Q: The target is vitellogenin from Romanomermis culicivorax: PKKVRVVTANPKYQITCWQAPQRGSPEIYFLRIINERINAARPQYRMDVKSSKMDNECAITHWSGKVGDHLSMLVSANTTDDQATSDPVPFVIEEEKCKREIRKSSTYGDTYWNETAISAKVGVPCPYGPPGRFMERYCMFDVQLKKPYWQNTEQPVECETKVSTGYNCTA

The starting minibinder is: MEIVLFENGTAKLTREKTEDYYIIRLYLTKKGKKTVWTIFAPEDPVEYFSLMAEQIAKSNLKQ

In silico complex, binder last:
Amino acid sequence: PKKVRVVTANPKYQITCWQAPQRGSPEIYFLRIINERINAARPQYRMDVKSSKMDNECAITHWSGKVGDHLSMLVSANTTDDQATSDPVPFVIEEEKCKREIRKSSTYGDTYWNETAISAKVGVPCPYGPPGRFMERYCMFDVQLKKPYWQNTEQPVECETKVSTGYNCTA
Amino acid sequence: MEIVLFENGTAKLTREKTEDYYIIRLYLTKKGKKTVWTIFAPEDPVEYFSLMAEQIAKSNLKQ
């Protein structure tokens, strides 16, 4: 495999991309994460090739790590008779968070989204109710921009609007 | 067994349940180049990684 790179690595998951080897048609890829301080490889993910040869490969591995861990990613490509393994690609587990956001809405009311770790789902109460109803968003990762972002919620059909909430009635 | 969740001319999304996790595959074609994303997703939160695959597919369609 060529041009192996770790796009991001956080405590919840890692994204690694590479190009297929110049020669051969790999039947299997293996991704392994090793600790640079301890020379111990841990085979973690087997990728059976299900389709015709791809030009580009990306994998998202779910290996729980600690912020600050210094690790290396290895990608092996197997054919019937041969195996080619990449040079180790060093990476460090980094904290990835969606930033605090104030989401303004004259219709549904303002919502406040605290700094949140990647992959977490957060709910905030509907500002005008009803009680027990929430707007929910995941902290997502944009693989093209290589940064976290708050999931865009579609129309929050379960929240009431400012128009539908209480009014003064003086009799 | 691999189940096809979605397929059109430029994108194919599949899911496969294994012993330990789900494998989500997103096959993309753009300008003659073929890319596959393989996502090893634990049962929880499978929804998160499904949403990620959708975002990747949408980004692939942008000019």
């Amino acid at each position: 495999p060529k041009k192996v790179r770790v796009v991001t690595a956080n405590p919840k998951y890692q994204i690694t991309c590479w190009q297929a080897p110049q020669r051969g048609s790999p039947e299997i890829y293996f991704l392994r994460i090793i600790n640079e301080r301890i020379n111990a490889a841990r085979p973690q993910y087997r990728m059976d090739v299900k389709s015709s040869k791809m030009d580009n490969e990306c994998a998202i591995t779910h290996w729980s790590g600690k912020v600050g861990d210094h690790l290396s990613m290895l990608v092996s490509a197997n054919t019937t008779d041969d195996q080619a393994t990449s040079d180790p690609v060093p990476f460090v587990i980094e904290e990835e968070k969606c930033k605090r956001e104030i989401r303004k809405s004259s219709t549904y009311g303002d919502t406040y989204w605290n700094e949140t770790a990647i992959s977490a789902k957060v709910g905030v109460p509907c500002p005008y109710g009803p009680p027990g109803r929430f707007m929910e968003r995941y902290c997502m990762f944009d693989v093209q921009l290589k940064k976290p972002y708050w999931q865009n919620t579609e129309q929050p059909v379960e929240c009431e609007t400012k128009v539908s909430t209480g009014y003064n009635c003086t009799a | 067994m691999e189940i096809v969740l979605f397929e059109n001319g430029t994108a194919k999304l599949t899911r496969e349940k294994t012993e330990d996790y789900y494998i989500i595959r997103l096959y993309l074609t753009k300008k003659g180049k073929k890319t596959v994303w393989t996502i090893f997703a634990p049962e929880d939160p499978v929804e998160y990684f499904s949403l990620m695959a959708e975002q990747i597919a949408k980004s692939n369609l942008k000019q």

A: All structures and binding changes here are computed predictions, not experimental observations.

Q: In the binder, Glu16 grazes target Lys50, Arg25 lies against that like charge, and Glu47 forms a salt bridge with target Lys121 and a hydrogen bond with Tyr138. What does E16A+R25E+E47D do to affinity?

A: Predicted affinity stays about the same, so the starting design remains the reference. Binder Glu25 gains a salt bridge to target Lys50, while the shorter Asp47 keeps target Tyr138 but loses Lys121. The changes may cancel, or neither bridge may matter much.

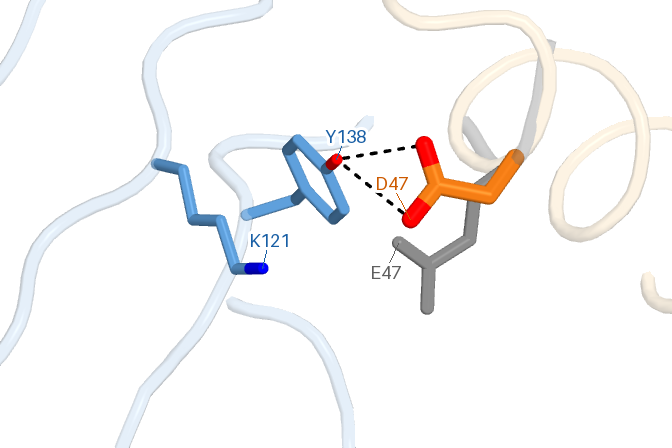
E47D beside target Lys121 and Tyr138, with the old side chain gray, the new one orange and target residues blue. In every panel, a dashed line is a polar contact in that particular model; the text counts only contacts that most of the models share.

Q: Binder Phe49 rests on target Tyr13, Ile60 and His62, and binder Ile56 on target Val143. With R25K+F49L+I56Q, does the binder hold on any differently?

A: Yes, its modelled hold is far weaker. Binder Leu49 keeps only target Ile60, Lys25 leaves target Lys50, and Gln56 trades target Val143 for a hydrogen bond to Gln144. Losing the ring at 49 plausibly contributes.

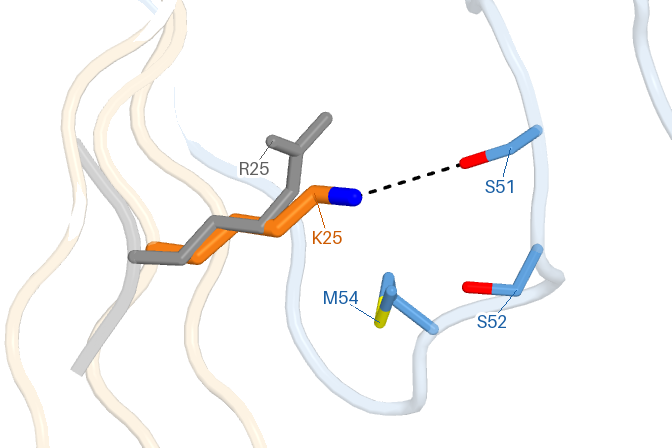
R25K near target Ser51, Ser52 and Met54, with the old binder laid onto the new pose.

Q: Binder Tyr27 touches target Ser51 and Met54, and Met52 touches target Tyr13. Binder Tyr48 nestles among target Tyr13, Ser119, Tyr138 and Met140, hydrogen-bonding to Tyr13 and the Cys139 backbone. Does Y27L+Y48D+M52V undermine the reference?

A: Yes, predicted binding is much worse, and the mutant cannot be placed reliably. A short, charged aspartate probably suits the largely aromatic site around binder position 48 poorly.

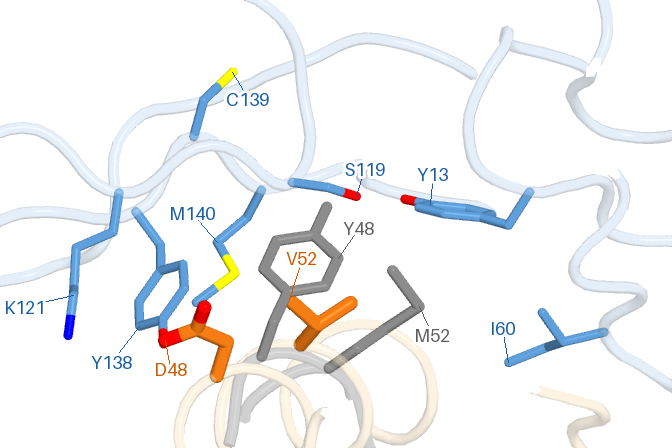
Y48D and M52V near target Tyr13, Ser119, Tyr138 and Met140.

Q: Phe40, on the binder's fourth strand, lies against target Tyr45, Arg46, Met47 and Thr61. Gln55, on its helix, skims the target around Asp142. What does R25Q+F40I+Q55V do to affinity?

A: It sharply reduces predicted affinity, leaving the binding position uncertain. Isoleucine may be unable to cover the surface that the ring does, though the other substitutions could share the blame.

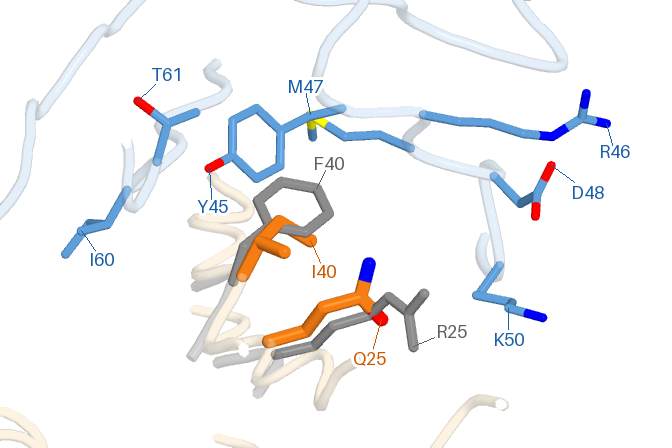
F40I and R25Q near target Tyr45, Met47 and Lys50, with the mutant laid onto the reference pose.

Q: Binder Lys34 and Val36 both touch target Met54, and their backbones pair with the target strand from Asp55 to Cys58. Does K34P+V36A+Q55V change the hold?

A: Yes, the computed hold is far poorer and the binder sits differently. Its Val55 meets target Phe141, but Pro34 has no lasting contact and Ala36 loses the bond to target Cys58. Proline lacks a backbone NH, so it likely disrupts the strand pairing.

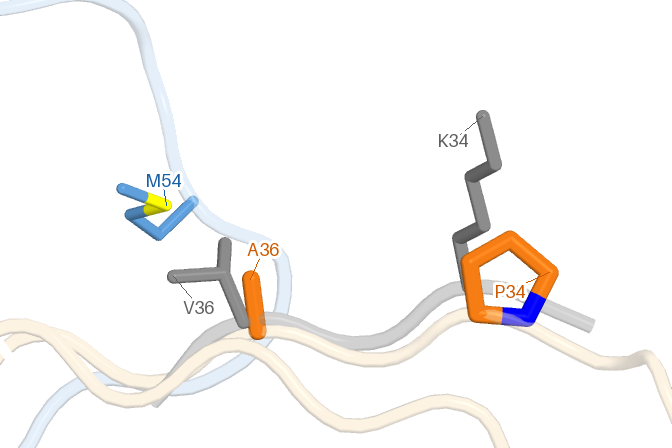
V36A and K34P near target Met54, with the old binder laid onto the new pose.

Q: Binder Ile39 sits on target Ile60, and Pro42, in the following loop, on target His62. Does R25L+I39A+P42A undermine the reference?

A: Yes, severely in the prediction, with no dependable binding arrangement. The alanines may remove useful hydrophobic surface and loosen the loop.

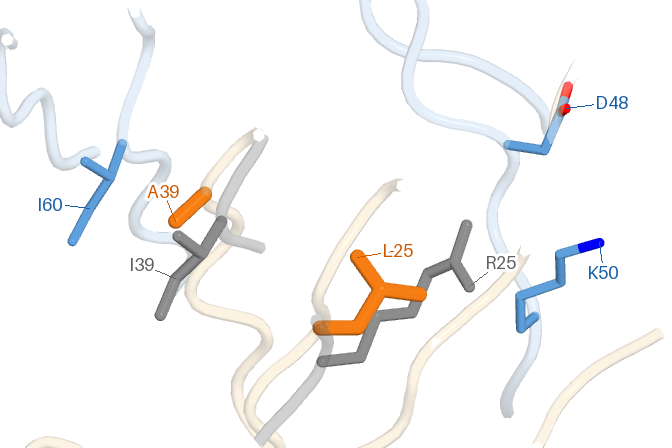
R25L and I39A near target Asp48, Lys50 and Ile60, with the mutant laid onto the reference pose.

Q: Binder Gly32 brushes target Asp55, Lys33 leans on it, and Tyr48 occupies the site by target Tyr13. What does G32R+K33H+Y48I do to affinity?

A: Predicted affinity falls steeply. Binder Arg32 and His33 only graze target Asp55. Binder Ile48 keeps target Tyr138 and Met140 but loses Tyr13, Ser119 and tyrosine's hydrogen bonds, suggesting that hydrophobicity alone is insufficient here.

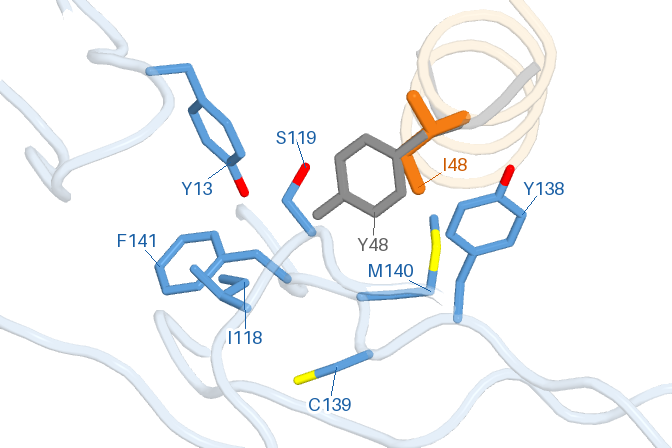
Y48I among target Tyr13, Ser119, Tyr138 and Met140.

Q: Binder Phe40 spans target Tyr45 to Met47, while Gln55 and Ile56 sit near target Val143. Does F40L+Q55H+I56V alter the hold?

A: Yes, it is predicted to be much weaker. Binder His55 gains a hydrogen bond to target Asp142, and Val56 shifts to target Gln144. Binder Leu40 keeps target Met47 but loses Tyr45, Arg46 and Thr61, again suggesting that the ring's breadth matters.

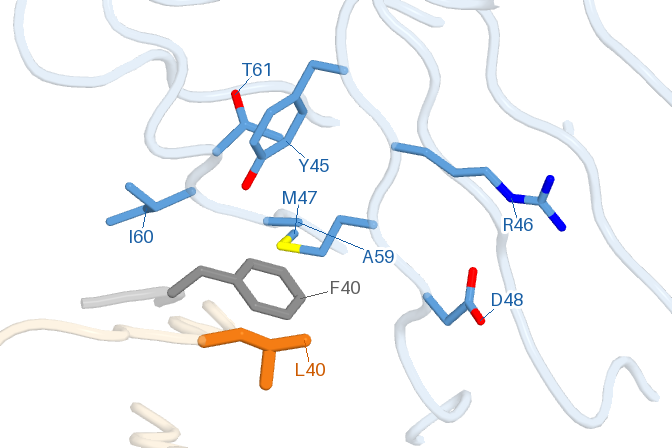
F40L beside target Tyr45, Arg46, Met47 and Thr61.

Q: Binder Ser59 touches target Gln144, Tyr27 lies on target Met54, and Tyr48 bonds to target Tyr13. Does Y27S+Y48W+S59Y undermine the reference?

A: Yes, modelled binding is far worse. Binder Tyr59 adds target Val143, but Ser27 makes no stable contact. Binder Trp48 touches target Tyr13 and Ser119 while losing Tyr138, Met140 and the hydrogen bonds. The site may need tyrosine's particular shape and hydroxyl.

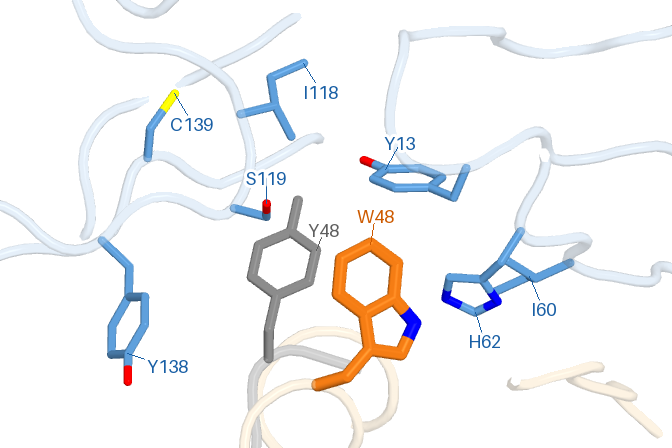
Y48W near target Tyr13, Ser119 and Tyr138.

Q: Binder Lys33, Phe40 and Pro42 rest on target Asp55, Met47 and His62, respectively. What does K33N+F40E+P42Y do to affinity?

A: It greatly lowers predicted affinity, and the docking is unresolved. Glutamate puts a charge where a broad nonpolar ring lay, which is probably costly.

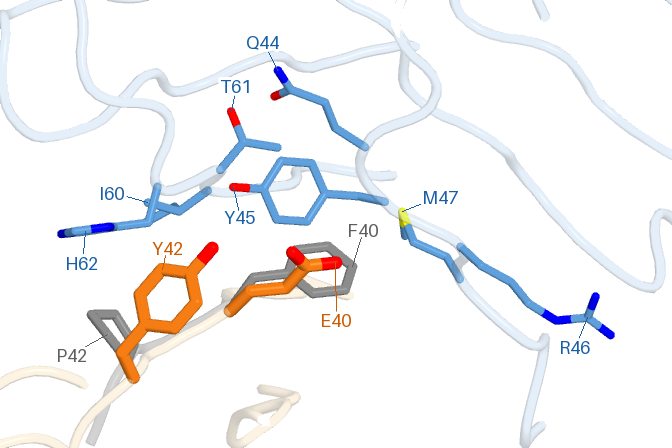
F40E and P42Y near target Tyr45, Met47 and His62, with the mutant laid onto the reference pose.

Q: Binder Thr35 hydrogen-bonds to target Asn56, Ile39 touches target Ile60, and Leu51 lies against target Tyr138 and Met140. Does T35F+I39L+L51E change the hold?

A: Yes, the computed hold is far weaker, with no trustworthy placement. Phenylalanine cannot supply threonine's side-chain hydrogen bond, and glutamate brings charge to a hydrophobic patch. Either could hurt.

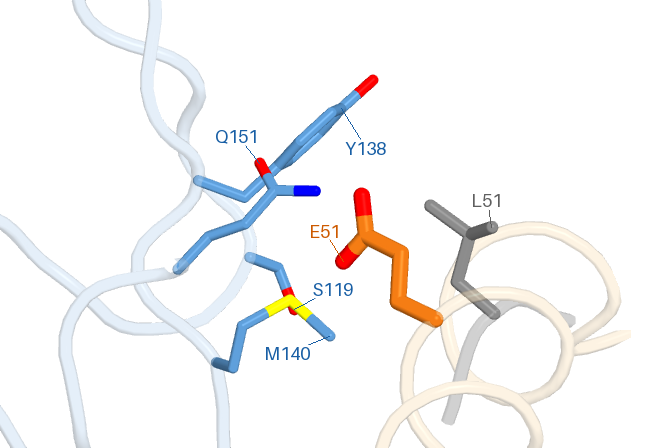
L51E near target Tyr138, Met140 and Gln151.

Q: Binder Lys33 touches target Asp55, Val36 touches target Met54, and Ser59 touches target Gln144. Does K33E+V36R+S59N undermine the reference?

A: No, predicted binding improves, and this mutant becomes the reference. Binder Arg36 preserves the strand pairing, reaches target Val49 and forms a salt bridge with Glu57. Binder Glu33 adds a hydrogen bond to target Asn56, while Asn59 stays on target Gln144. The added contacts along the strand may explain the gain, but no substitution is tested alone.

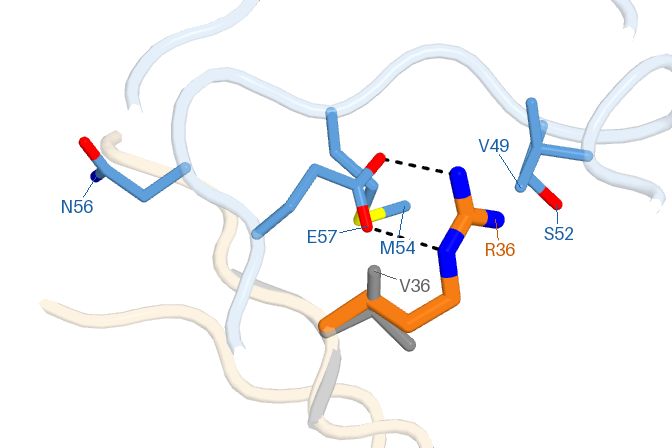
V36R beside target Val49, Met54 and Glu57.

Q: Binder Thr38 touches target Met47 within the paired strand, Pro45 grazes target His62, and Phe49 rests on target Tyr13, Ile60 and His62. What does T38V+P45E+F49H do to affinity?

A: It raises predicted affinity, so these substitutions also join the reference. Binder Val38 keeps threonine's contacts with a less polar side chain. Binder Glu45 forms a salt bridge with target Lys12 and a hydrogen bond with Ser119. Binder His49 retains phenylalanine's contacts and hydrogen-bonds to target His62. Adding polar bonds while preserving packing seems to help, though the credit cannot be divided.

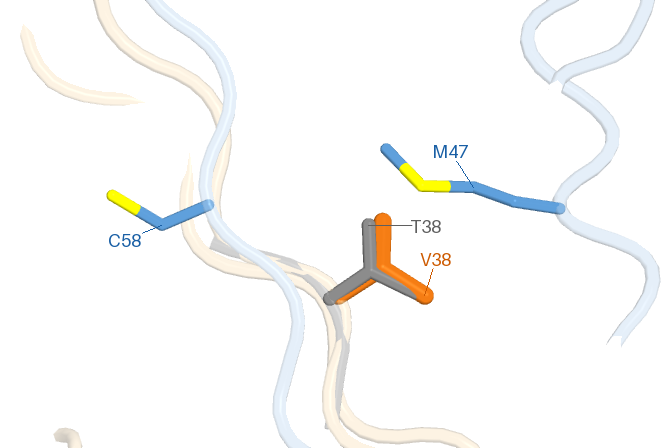
T38V beside target Met47 and Cys58.

Q: Binder Lys34 pairs with target Asp55 through its backbone, Trp37 covers target Ile15, Cys58, Ile60 and Val143, and Met52 touches target Tyr13. Does K34D+W37M+M52V change the hold?

A: Yes, the modelled hold weakens, and the reference stands. Binder Asp34 keeps the pairing but sits near the like charge of target Asp55. Binder Met37 loses target Ile15 and Val143, and Val52 moves from target Tyr13 to Met140. Repulsion and reduced packing are both plausible causes.

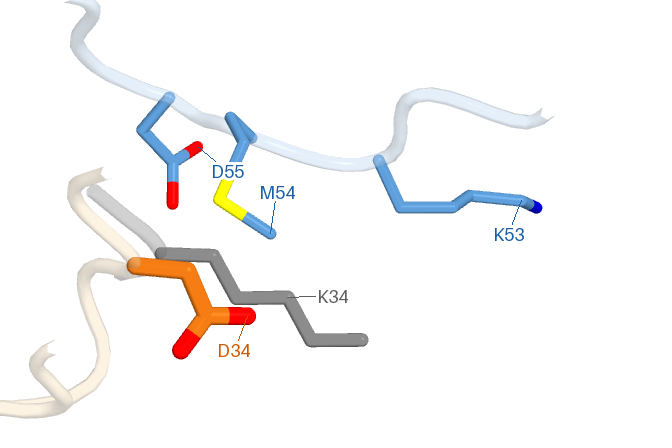
K34D near target Lys53, Met54 and Asp55.

Q: Binder Arg25 now has no regular partner, His49 bonds to target His62, and Leu51 touches target Tyr138. Does R25K+H49V+L51N undermine the reference?

A: Yes, predicted binding is worse. Binder Lys25 just brushes target Asp48, and Asn51 shifts to target Met140. Binder Val49 loses target Tyr13 and Ile60 and hardly reaches His62. Like the earlier leucine, it suggests that this position favors a ring.

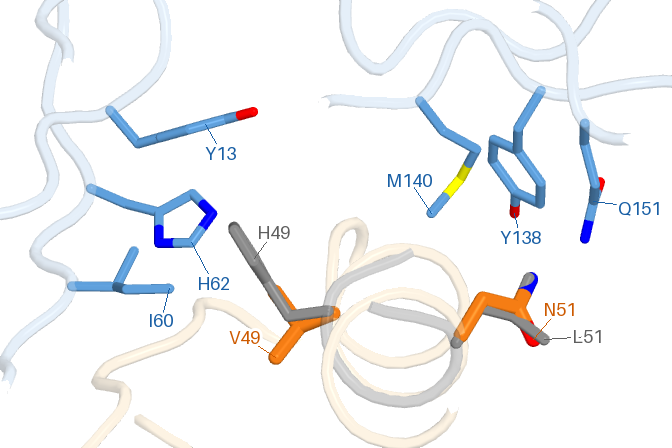
H49V and L51N near target Tyr13, His62, Tyr138 and Met140.

Q: Binder Lys34 touches target Met54, while Arg36 and Glu47 form salt bridges with target Glu57 and Lys121, respectively. What does K34N+R36V+E47F do to affinity?

A: Predicted affinity is about unchanged, so the reference stays. Both bridges vanish, but binder Val36 retains the packing and strand pairing, and Asn34 adds a hydrogen bond to the backbone of target Lys53. Unless that compensates, the bridges contribute little, which cautions against crediting Arg36 for the earlier gain.

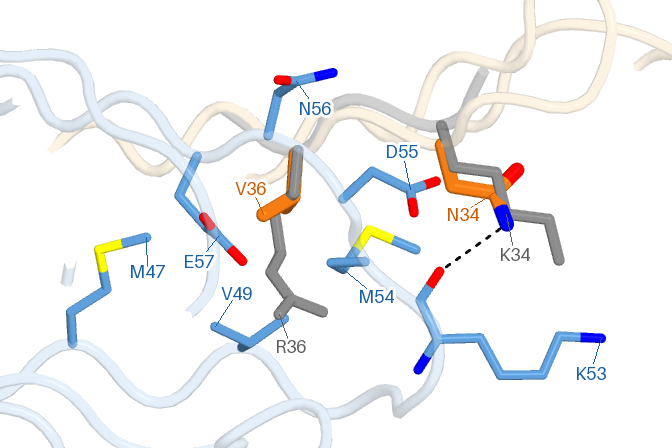
R36V and K34N near target Lys53, Met54 and Glu57.

Q: Which design is best overall?

A: The one combining K33E+V36R+S59N with T38V+P45E+F49H. It is predicted to bind far better than the start, with a confidently modelled interface. Its sequence is: MEIVLFENGTAKLTREKTEDYYIIRLYLTKKGEKTRWVIFAPEDEVEYHSLMAEQIAKNNLKQ

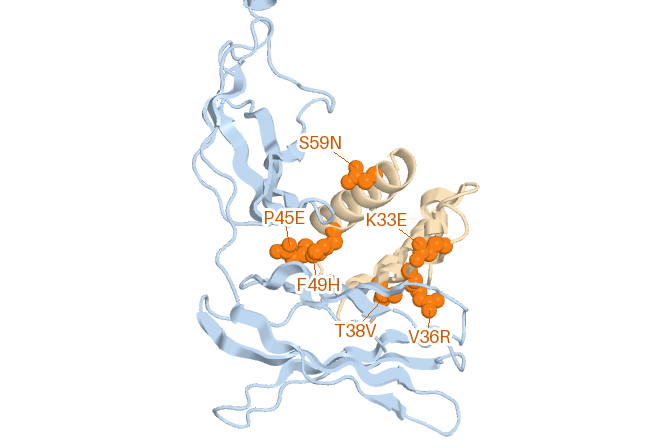
The whole final complex, with the target pale blue, the binder pale orange and side chains that differ from the start as orange spheres.

Q: What does this target want from a binder?

A: The predictions favor a strand, binder residues 34 to 40, paired with target Asp55 to Ile60, plus a helix covering target Tyr13 and Tyr138. Every mutant carries several substitutions, so individual preferences are inferences.

On the binder's strand, they favor tryptophan at 37, isoleucine at 39 and phenylalanine at 40 for broad hydrophobic contact, with valine or arginine at 36 and valine or threonine at 38. On its helix, they favor tyrosine at 48, a histidine or phenylalanine ring at 49, and nonpolar residues at 51, 52 and 56. Glutamates at binder positions 33 and 45 add polar bonds in the best design, while 47 tolerates quite different side chains.

The predictions argue against proline or aspartate at binder position 34, against replacing Phe40 or Tyr48, and against trading the rings at 37 and 49 for smaller, nonaromatic side chains.